An exposed strand edge presents a binder with two chemical problems at once: backbone groups that need precisely aligned hydrogen-bond partners, and a mix of oily and polar side chains to be covered alongside them. This site on the bacterial esterase YqiA consisted of such a strand, a neighbouring helix and the loops around them. Every structure and effect described here was computed, and none was measured.

Target sequence: MLLYIHGFNSSPFSDKAVITARYMAEYHPSLTFHQPQLPNTPKAAMALLQSYVEAAQQANEPLNYIGSSLGGYFASYLAERYGGRAVLVNPAVKPFELFDEFMGPQFNPYTQEHYQVLPEHKREVAEFNTPVIRNPERFLVLLQTGDEVLDYREALHKYHHCQLRIESGGDHSFVGYERYLQTVSQFLHLP

Starting minibinder, 87 residues: MIRLDITFNKKELEEVREVYKEVYEEEEDEDLREEVQKMIEVLSLIIKNGGDIEVPEGATHEADDDEDEDEDGERRRRYIIIARALR

Folding the sequences together gives this model.
């Protein structure tokens, strides 16, 4: 099973999500692949993600994750708690420190939803923190130094013992992400 | 073991080395400290001498022969660096 986890104010219709789904359908057609639209609160988003992971465990399926930005933060929690292998793409490290900047009205351009970020959501997201990665072999971390939203050095610091691929330049969306899909599939041991 | 695969200019190599120095000061595990120290040493040699370096025991490095330029005209090169504690 492969679970694609999109980032904040994003969607399964984002470019990376669409490209990932197309690649998996073409080159891994027997793979159980999920890319859910996440609920707008961290608690509800994680509850949905956990439902996919627990169903895969009950089916005795291998666990695999791809997480982008905030989705990378969630993927680290899932991989550490349930096992499996994760690929993190420009992952968020301490998203709870950024919540004060995002407090109040929000708009998801993919779902067209208006919603609120409240102080309780900061506490909810902090519950999924993995301050020390105990299973570094489970992670491949993809970073671009040109990421204008997140400081790549924070992810380098947190994931320094994991397998790292860091490119000069690029941006938060991860320019040229499709170039890594074969590497991602090989790292995850996809059938 | 620590494995780093990067395509970096000199400024970015210096930034990465500074992160490993911070990790070194915080790390209590002797094997991990040794691996981090080796990463700092290899990065320092690359920064000083470019791609043709002799690495310390327990480390390996590879550099692509080709260099390109980033958007600011800074030269960059791909490096793969592996550091292991000796046992």
């Amino acid at each position: 099973m492969l679970l694609y986890i999109h980032g904040f104010n994003s969607s399964p219709f984002s470019d990376k999500a669409v490209i990932t789904a197309r690649y998996m359908a073409e080159y891994h057609p027997s793979l159980t692949f999920h890319q859910p639209q996440l609920p707008n609160t961290p608690k509800a988003a994680m509850a949905l993600l956990q439902s996919y992971v627990e169903a895969a465990q009950q089916a005795n399926e291998p666990l695999n994750y791809i997480g982008s930005s905030l989705g990378g933060y969630f993927a680290s929690y899932l991989a550490e708690r349930y096992g499996g292998r994760a690929v993190l793409v420009n992952p968020a490290v301490k998203p709870f420190e950024l919540f004060d900047e995002f407090m109040g009205p929000q708009f998801n351009p993919y779902t067209q939803e208006h919603y609120q970020v409240l102080p309780e959501h900061k506490r909810e997201v902090a519950e999924f923190n993995t301050p020390v990665i105990r299973n570094p072999e489970r992670f491949l971390v993809l970073l671009q130094t040109g990421d204008e939203v997140l400081d790549y050095r924070e992810a380098l610091h947190k994931y320094h013992h994991c397998q790292l691929r860091i490119e000069s330049g690029g941006d938060h969306s991860f320019v040229g992400y499709e170039r890594y899909l074969q590497t991602v599939s090989q790292f995850l041991h996809l059938p | 073991m620590i494995r780093l695969d990067i395509t970096f200019n000199k400024k970015e190599l210096e930034e990465v080395r500074e992160v490993y120095k911070e990790v070194y000061e915080e790390e209590e595990d002797e094997d991990l400290r040794e691996e981090v120290q080796k990463m700092i040493e290899v990065l320092s040699l690359i920064i000083k001498n470019g791609g043709d370096i002799e690495v310390p025991e327990g480390a390996t490095h590879e550099a692509d022969d080709d260099e390109d330029e980033d958007e600011d005209g800074e030269r960059r090169r791909r490096y793969i660096i592996i550091a292991r504690a000796l046992r």

In the starting model, the binder's first strand paired with target residues L164 to S168, while its first helix lay along target Y152, R153, L156 and H157. Each mutant was made from, and compared with, the best design so far, called the incumbent.

The double mutant E15->F and V16->Y, in the binder's first helix, scored far below the starting design. E15 had hydrogen-bonded to target Y152, and V16 had rested against target L156. The mutant could not be placed reliably on the target, so crowding by the two new rings was only a possible explanation.

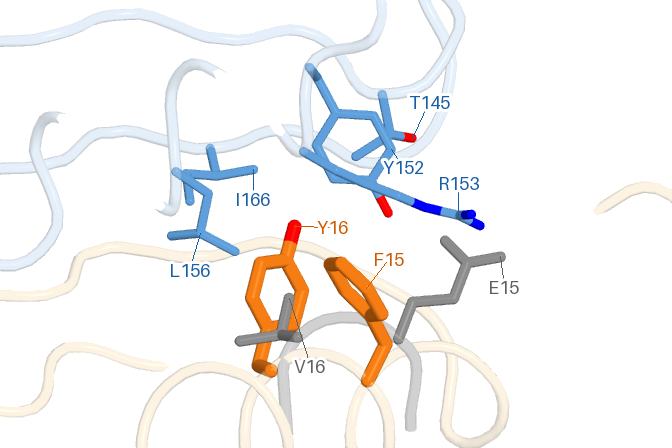
E15->F and V16->Y, with old side chains in gray, new ones in orange, and target residues including Y152, R153 and L156 in blue. The close-ups each come from a single predicted structure, whose polar contacts are dashed; only those that persist from model to model count as bonds in the text.

With E15->F alone, predicted affinity decreased. Phenylalanine could not keep the hydrogen bond to target Y152 and only grazed Y152 and R153, apparently a poor exchange. The milder loss suggested that V16->Y had added harm of its own in the double mutant.

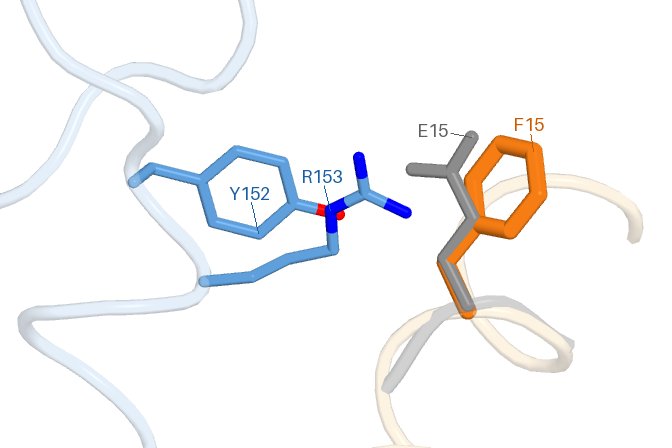
E15->F beside target Y152 and R153.

V19->L, one turn along that helix, made predicted binding much weaker. Both side chains lay against target R153, L156 and H157, so the contacts did not explain the drop. Perhaps the longer leucine fitted poorly in a space suited to compact valine.

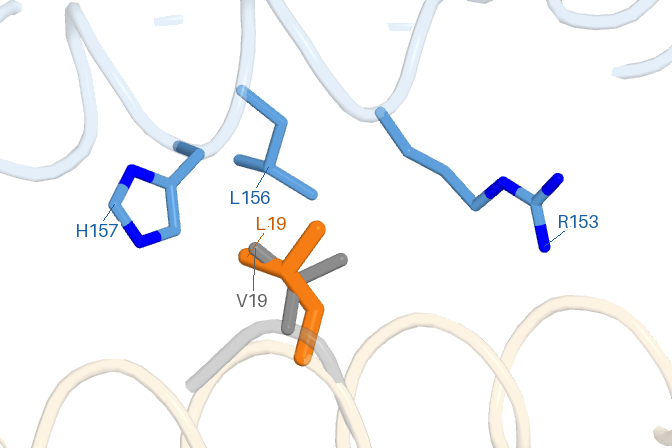
V19->L among target R153, L156 and H157.

Combining I6->K in the first strand with E12->Y in the first helix gave a mutant that ranked far lower. I6 had covered target I166, and E12 had nestled against target T145 and S168, hydrogen-bonding to both. No dependable binding arrangement emerged. A charge on an oily patch or the loss of the glutamate's bonds could each have been responsible.

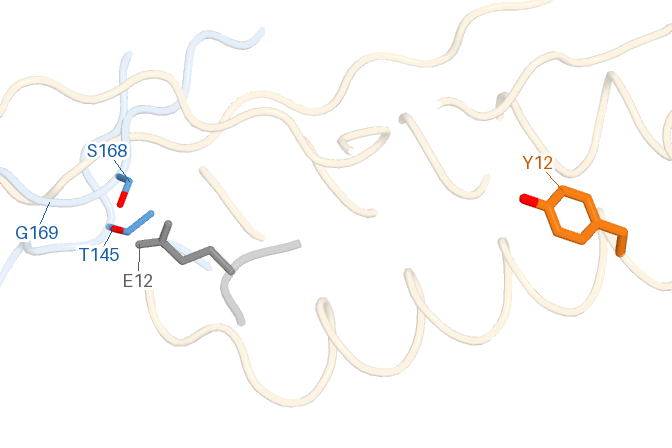
E12->Y laid onto the earlier design's pose, near target T145, S168 and G169.

With V16->A in the first helix and E27->L in the following loop, predicted affinity increased greatly. Where valine had pressed on target L156, alanine only brushed Y152 and L156, and position 27 remained at the fringe of target H160. Binder E15 gained packing against target R153, while binder L4 lost its contact with target I166. A smaller residue at 16 may have let the helix settle better, but neither mutation was tested alone. Both were carried forward in the new incumbent.

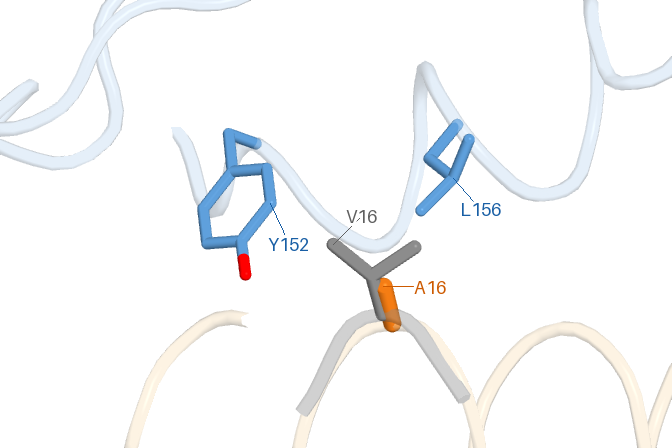
V16->A next to target Y152 and L156.

E26->I, at the end of the first helix, scored far below this incumbent. The glutamate had hydrogen-bonded to target H157, which an isoleucine side chain cannot do. That loss was a plausible cause, although the mutant's placement was too uncertain to confirm it.

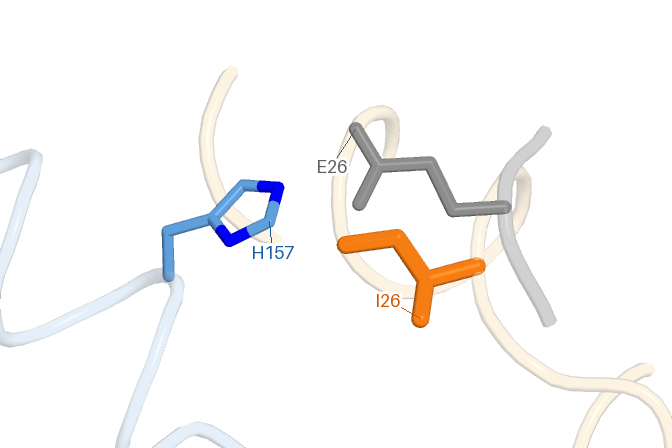
E26->I superimposed on the earlier design's pose, with target H157.

Predicted affinity was much lower for D5->E in the first strand. Glutamate retained the backbone hydrogen bonds to target L164 and I166 and the salt bridge to R165. Elsewhere, some contacts appeared, including binder R3 with target Q163, and others vanished, including binder R76's hydrogen bond to the backbone of target S168. The extra methylene may have shifted the fit, but the contacts offered no clear cause.

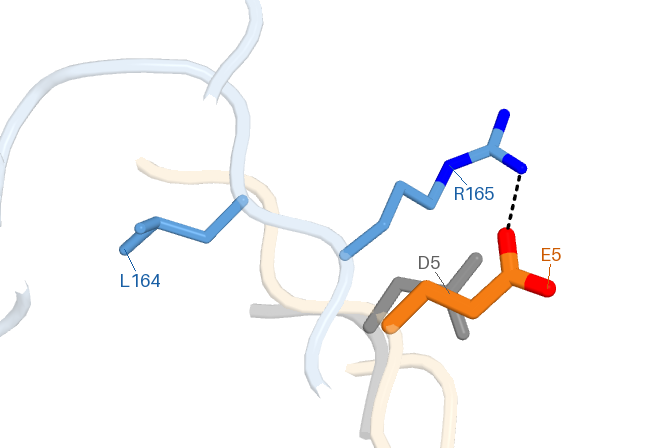
D5->E alongside target L164 and R165.

L4->V, in the same strand, left predicted binding essentially unchanged. Valine still leaned on target L164, suggesting that a shorter hydrophobic side chain sufficed there. The incumbent kept its leucine.

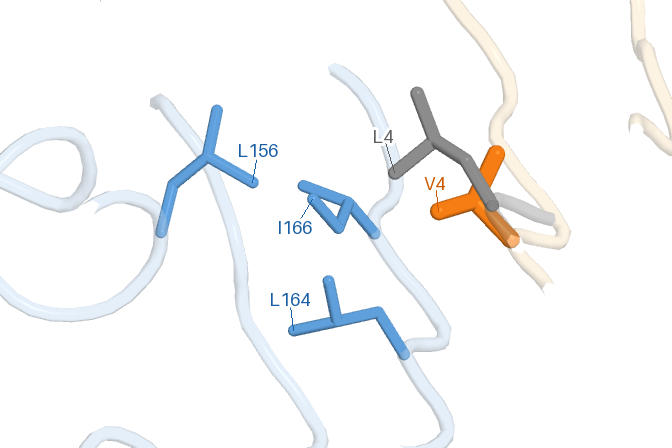
L4->V with target L156, L164 and I166.

The first-strand mutant F8->A ranked higher and became the incumbent. The ring had lain against target T145 and I166, whereas alanine merely skimmed S168. Binder L4 regained target I166, binder R76 traded its hydrogen bond to target S168 for packing, and binder E15 lost its packing on target R153. Removing the ring may have eased the fit between the strands, since a side chain can touch the target and still cost more than it contributes.

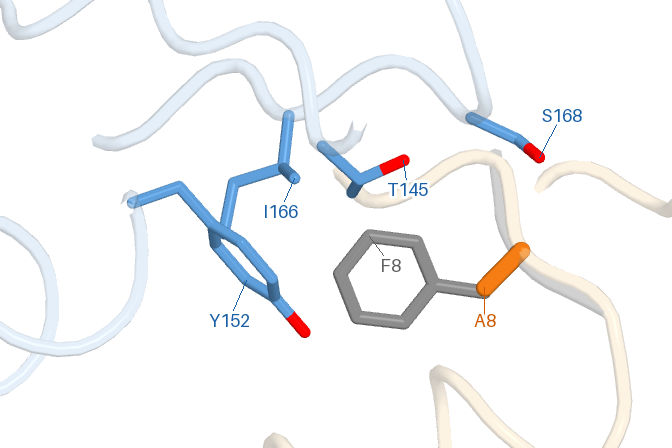
F8->A amid target T145, Y152, I166 and S168.

Together, R3->F and L4->M scored about level with the incumbent and were not kept. Arginine had scarcely reached the target strand, while phenylalanine lay across Q163 and R165 and made a backbone hydrogen bond to L164. Methionine held on to target I166 but gave up L164. The two first-strand changes could have been neutral or could have cancelled.

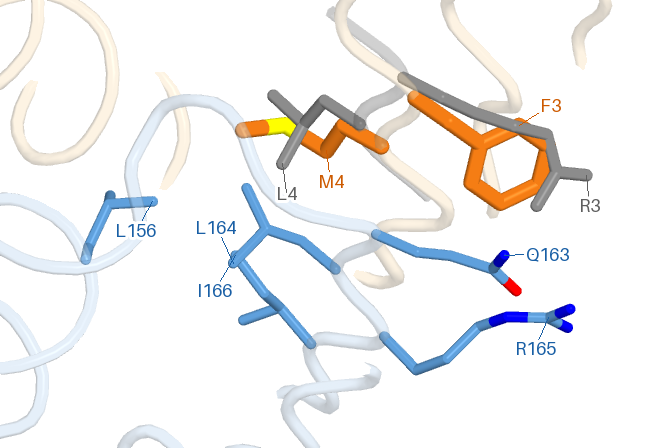
R3->F and L4->M facing target L156 and Q163 to I166.

Predicted binding was stronger with H61->L, in the binder's second strand, and this mutation joined the incumbent. Neither residue made lasting contact with the target. Binder R78 gained packing against target R165, and binder R76 lost its packing on target S168. The benefit was presumably indirect, perhaps arising within the binder's own fold.

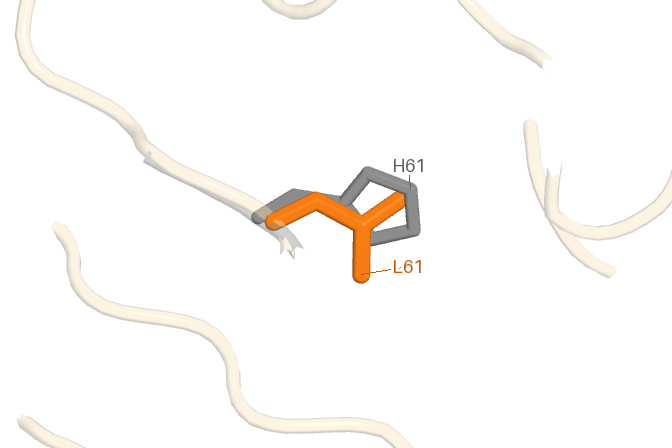
H61->L, with no target residue close enough to be drawn.

Predicted affinity decreased sharply for the first-helix pair A16->F and Y20->Q. The new ring reached target L156 and I166, but glutamine largely gave up the tyrosine's contact with L156. Binder I2 also lost target H161, and target R165 lost its hydrogen bond from binder T7 and its packing with binder R78. Bulk at 16 may have wedged the partners apart, in keeping with the earlier variants there, though Y20->Q could have shared the blame.

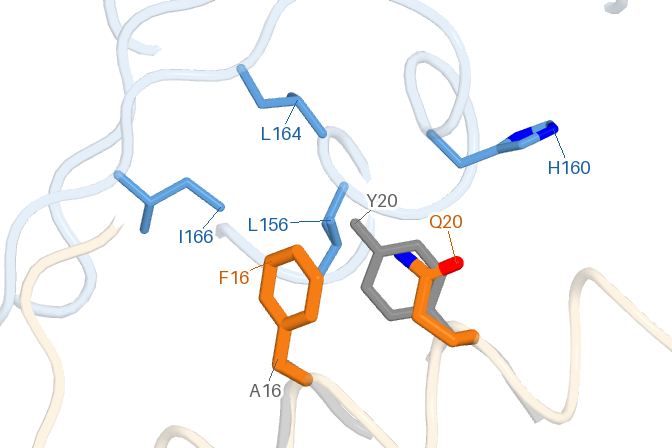
A16->F and Y20->Q near target L156, H160, L164 and I166.

The mutant carrying E15->W in the first helix and R78->E in the fourth strand ranked far lower. R78 had sat against the like-charged target R165, so reversing its charge might in principle have helped. Tryptophan, however, removed the carboxylate that bonded to target Y152, as phenylalanine had. With no trustworthy model of the complex and no test of R78->E alone, the effects could not be separated.

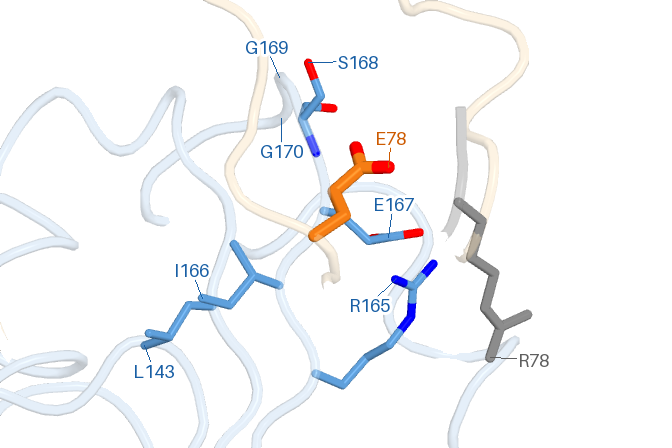
R78->E overlaid on the earlier design's pose, with target residues including R165, I166 and E167.

T7->S made no appreciable difference to predicted affinity, and threonine stayed. Serine preserved the hydrogen bond to target R165 and the backbone pairing with I166 and S168, so the methyl group at this first-strand position seemed dispensable.

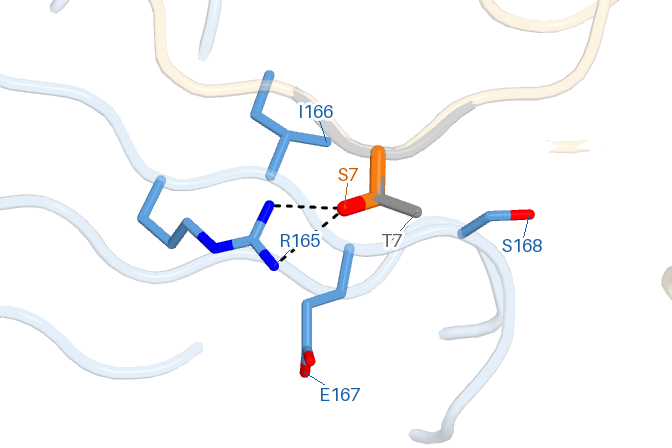
T7->S opposite target R165 to S168.

L32->P, in the second helix, ranked about the same as the incumbent and was not adopted. Leucine had only a glancing contact with target H161, and proline had no persistent target contact. Proline often disrupts helices, but no cost was apparent at this peripheral position.

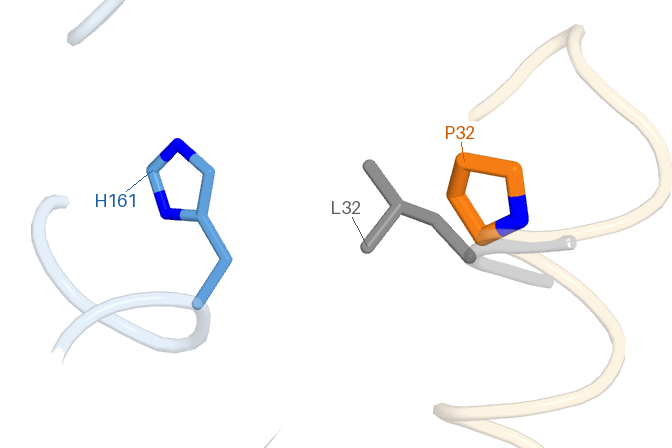
L32->P near target H161.

With Y20->F in the first helix, predicted binding held steady and the incumbent remained. Phenylalanine still covered target L156 and also reached H160, suggesting that the tyrosine hydroxyl added little.

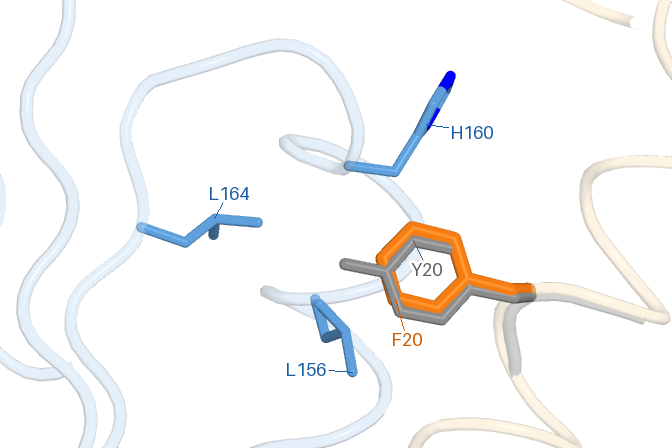
Y20->F beside target L156, H160 and L164.

The best design overall carried F8->A, V16->A, E27->L and H61->L. It ranked far higher than the start, and its interface was modelled with confidence.

Final sequence: MIRLDITANKKELEEAREVYKEVYEELEDEDLREEVQKMIEVLSLIIKNGGDIEVPEGATLEADDDEDEDEDGERRRRYIIIARALR

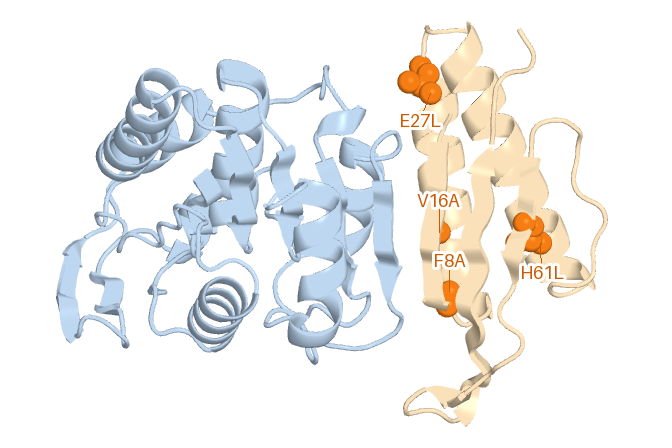
The whole final complex, with the target in pale blue, the binder in pale orange and side chains that differ from the start as orange spheres.

The predictions favored a binder that paired with the target's strand edge through the backbones of positions 5 and 7, with aspartate at 5 and a small hydroxyl residue at 7 meeting target R165. Hydrophobic side chains at binder positions 4 and 6 covered target L164 and I166. Along the binder helix, the preferred pattern was valine at 19, an aromatic ring at 20, and glutamates at 12, 15 and 26 bonding to target T145 and S168, Y152, and H157, respectively. Alanine was favored at 8 and probably at 16, as was leucine at 61, away from the interface.

The predictions argued against lengthening binder D5 or V19 and against replacing E15 or E26 with hydrophobic residues. On the weaker evidence of double mutants, they also disfavored lysine at 6 and large rings at 12 or 16.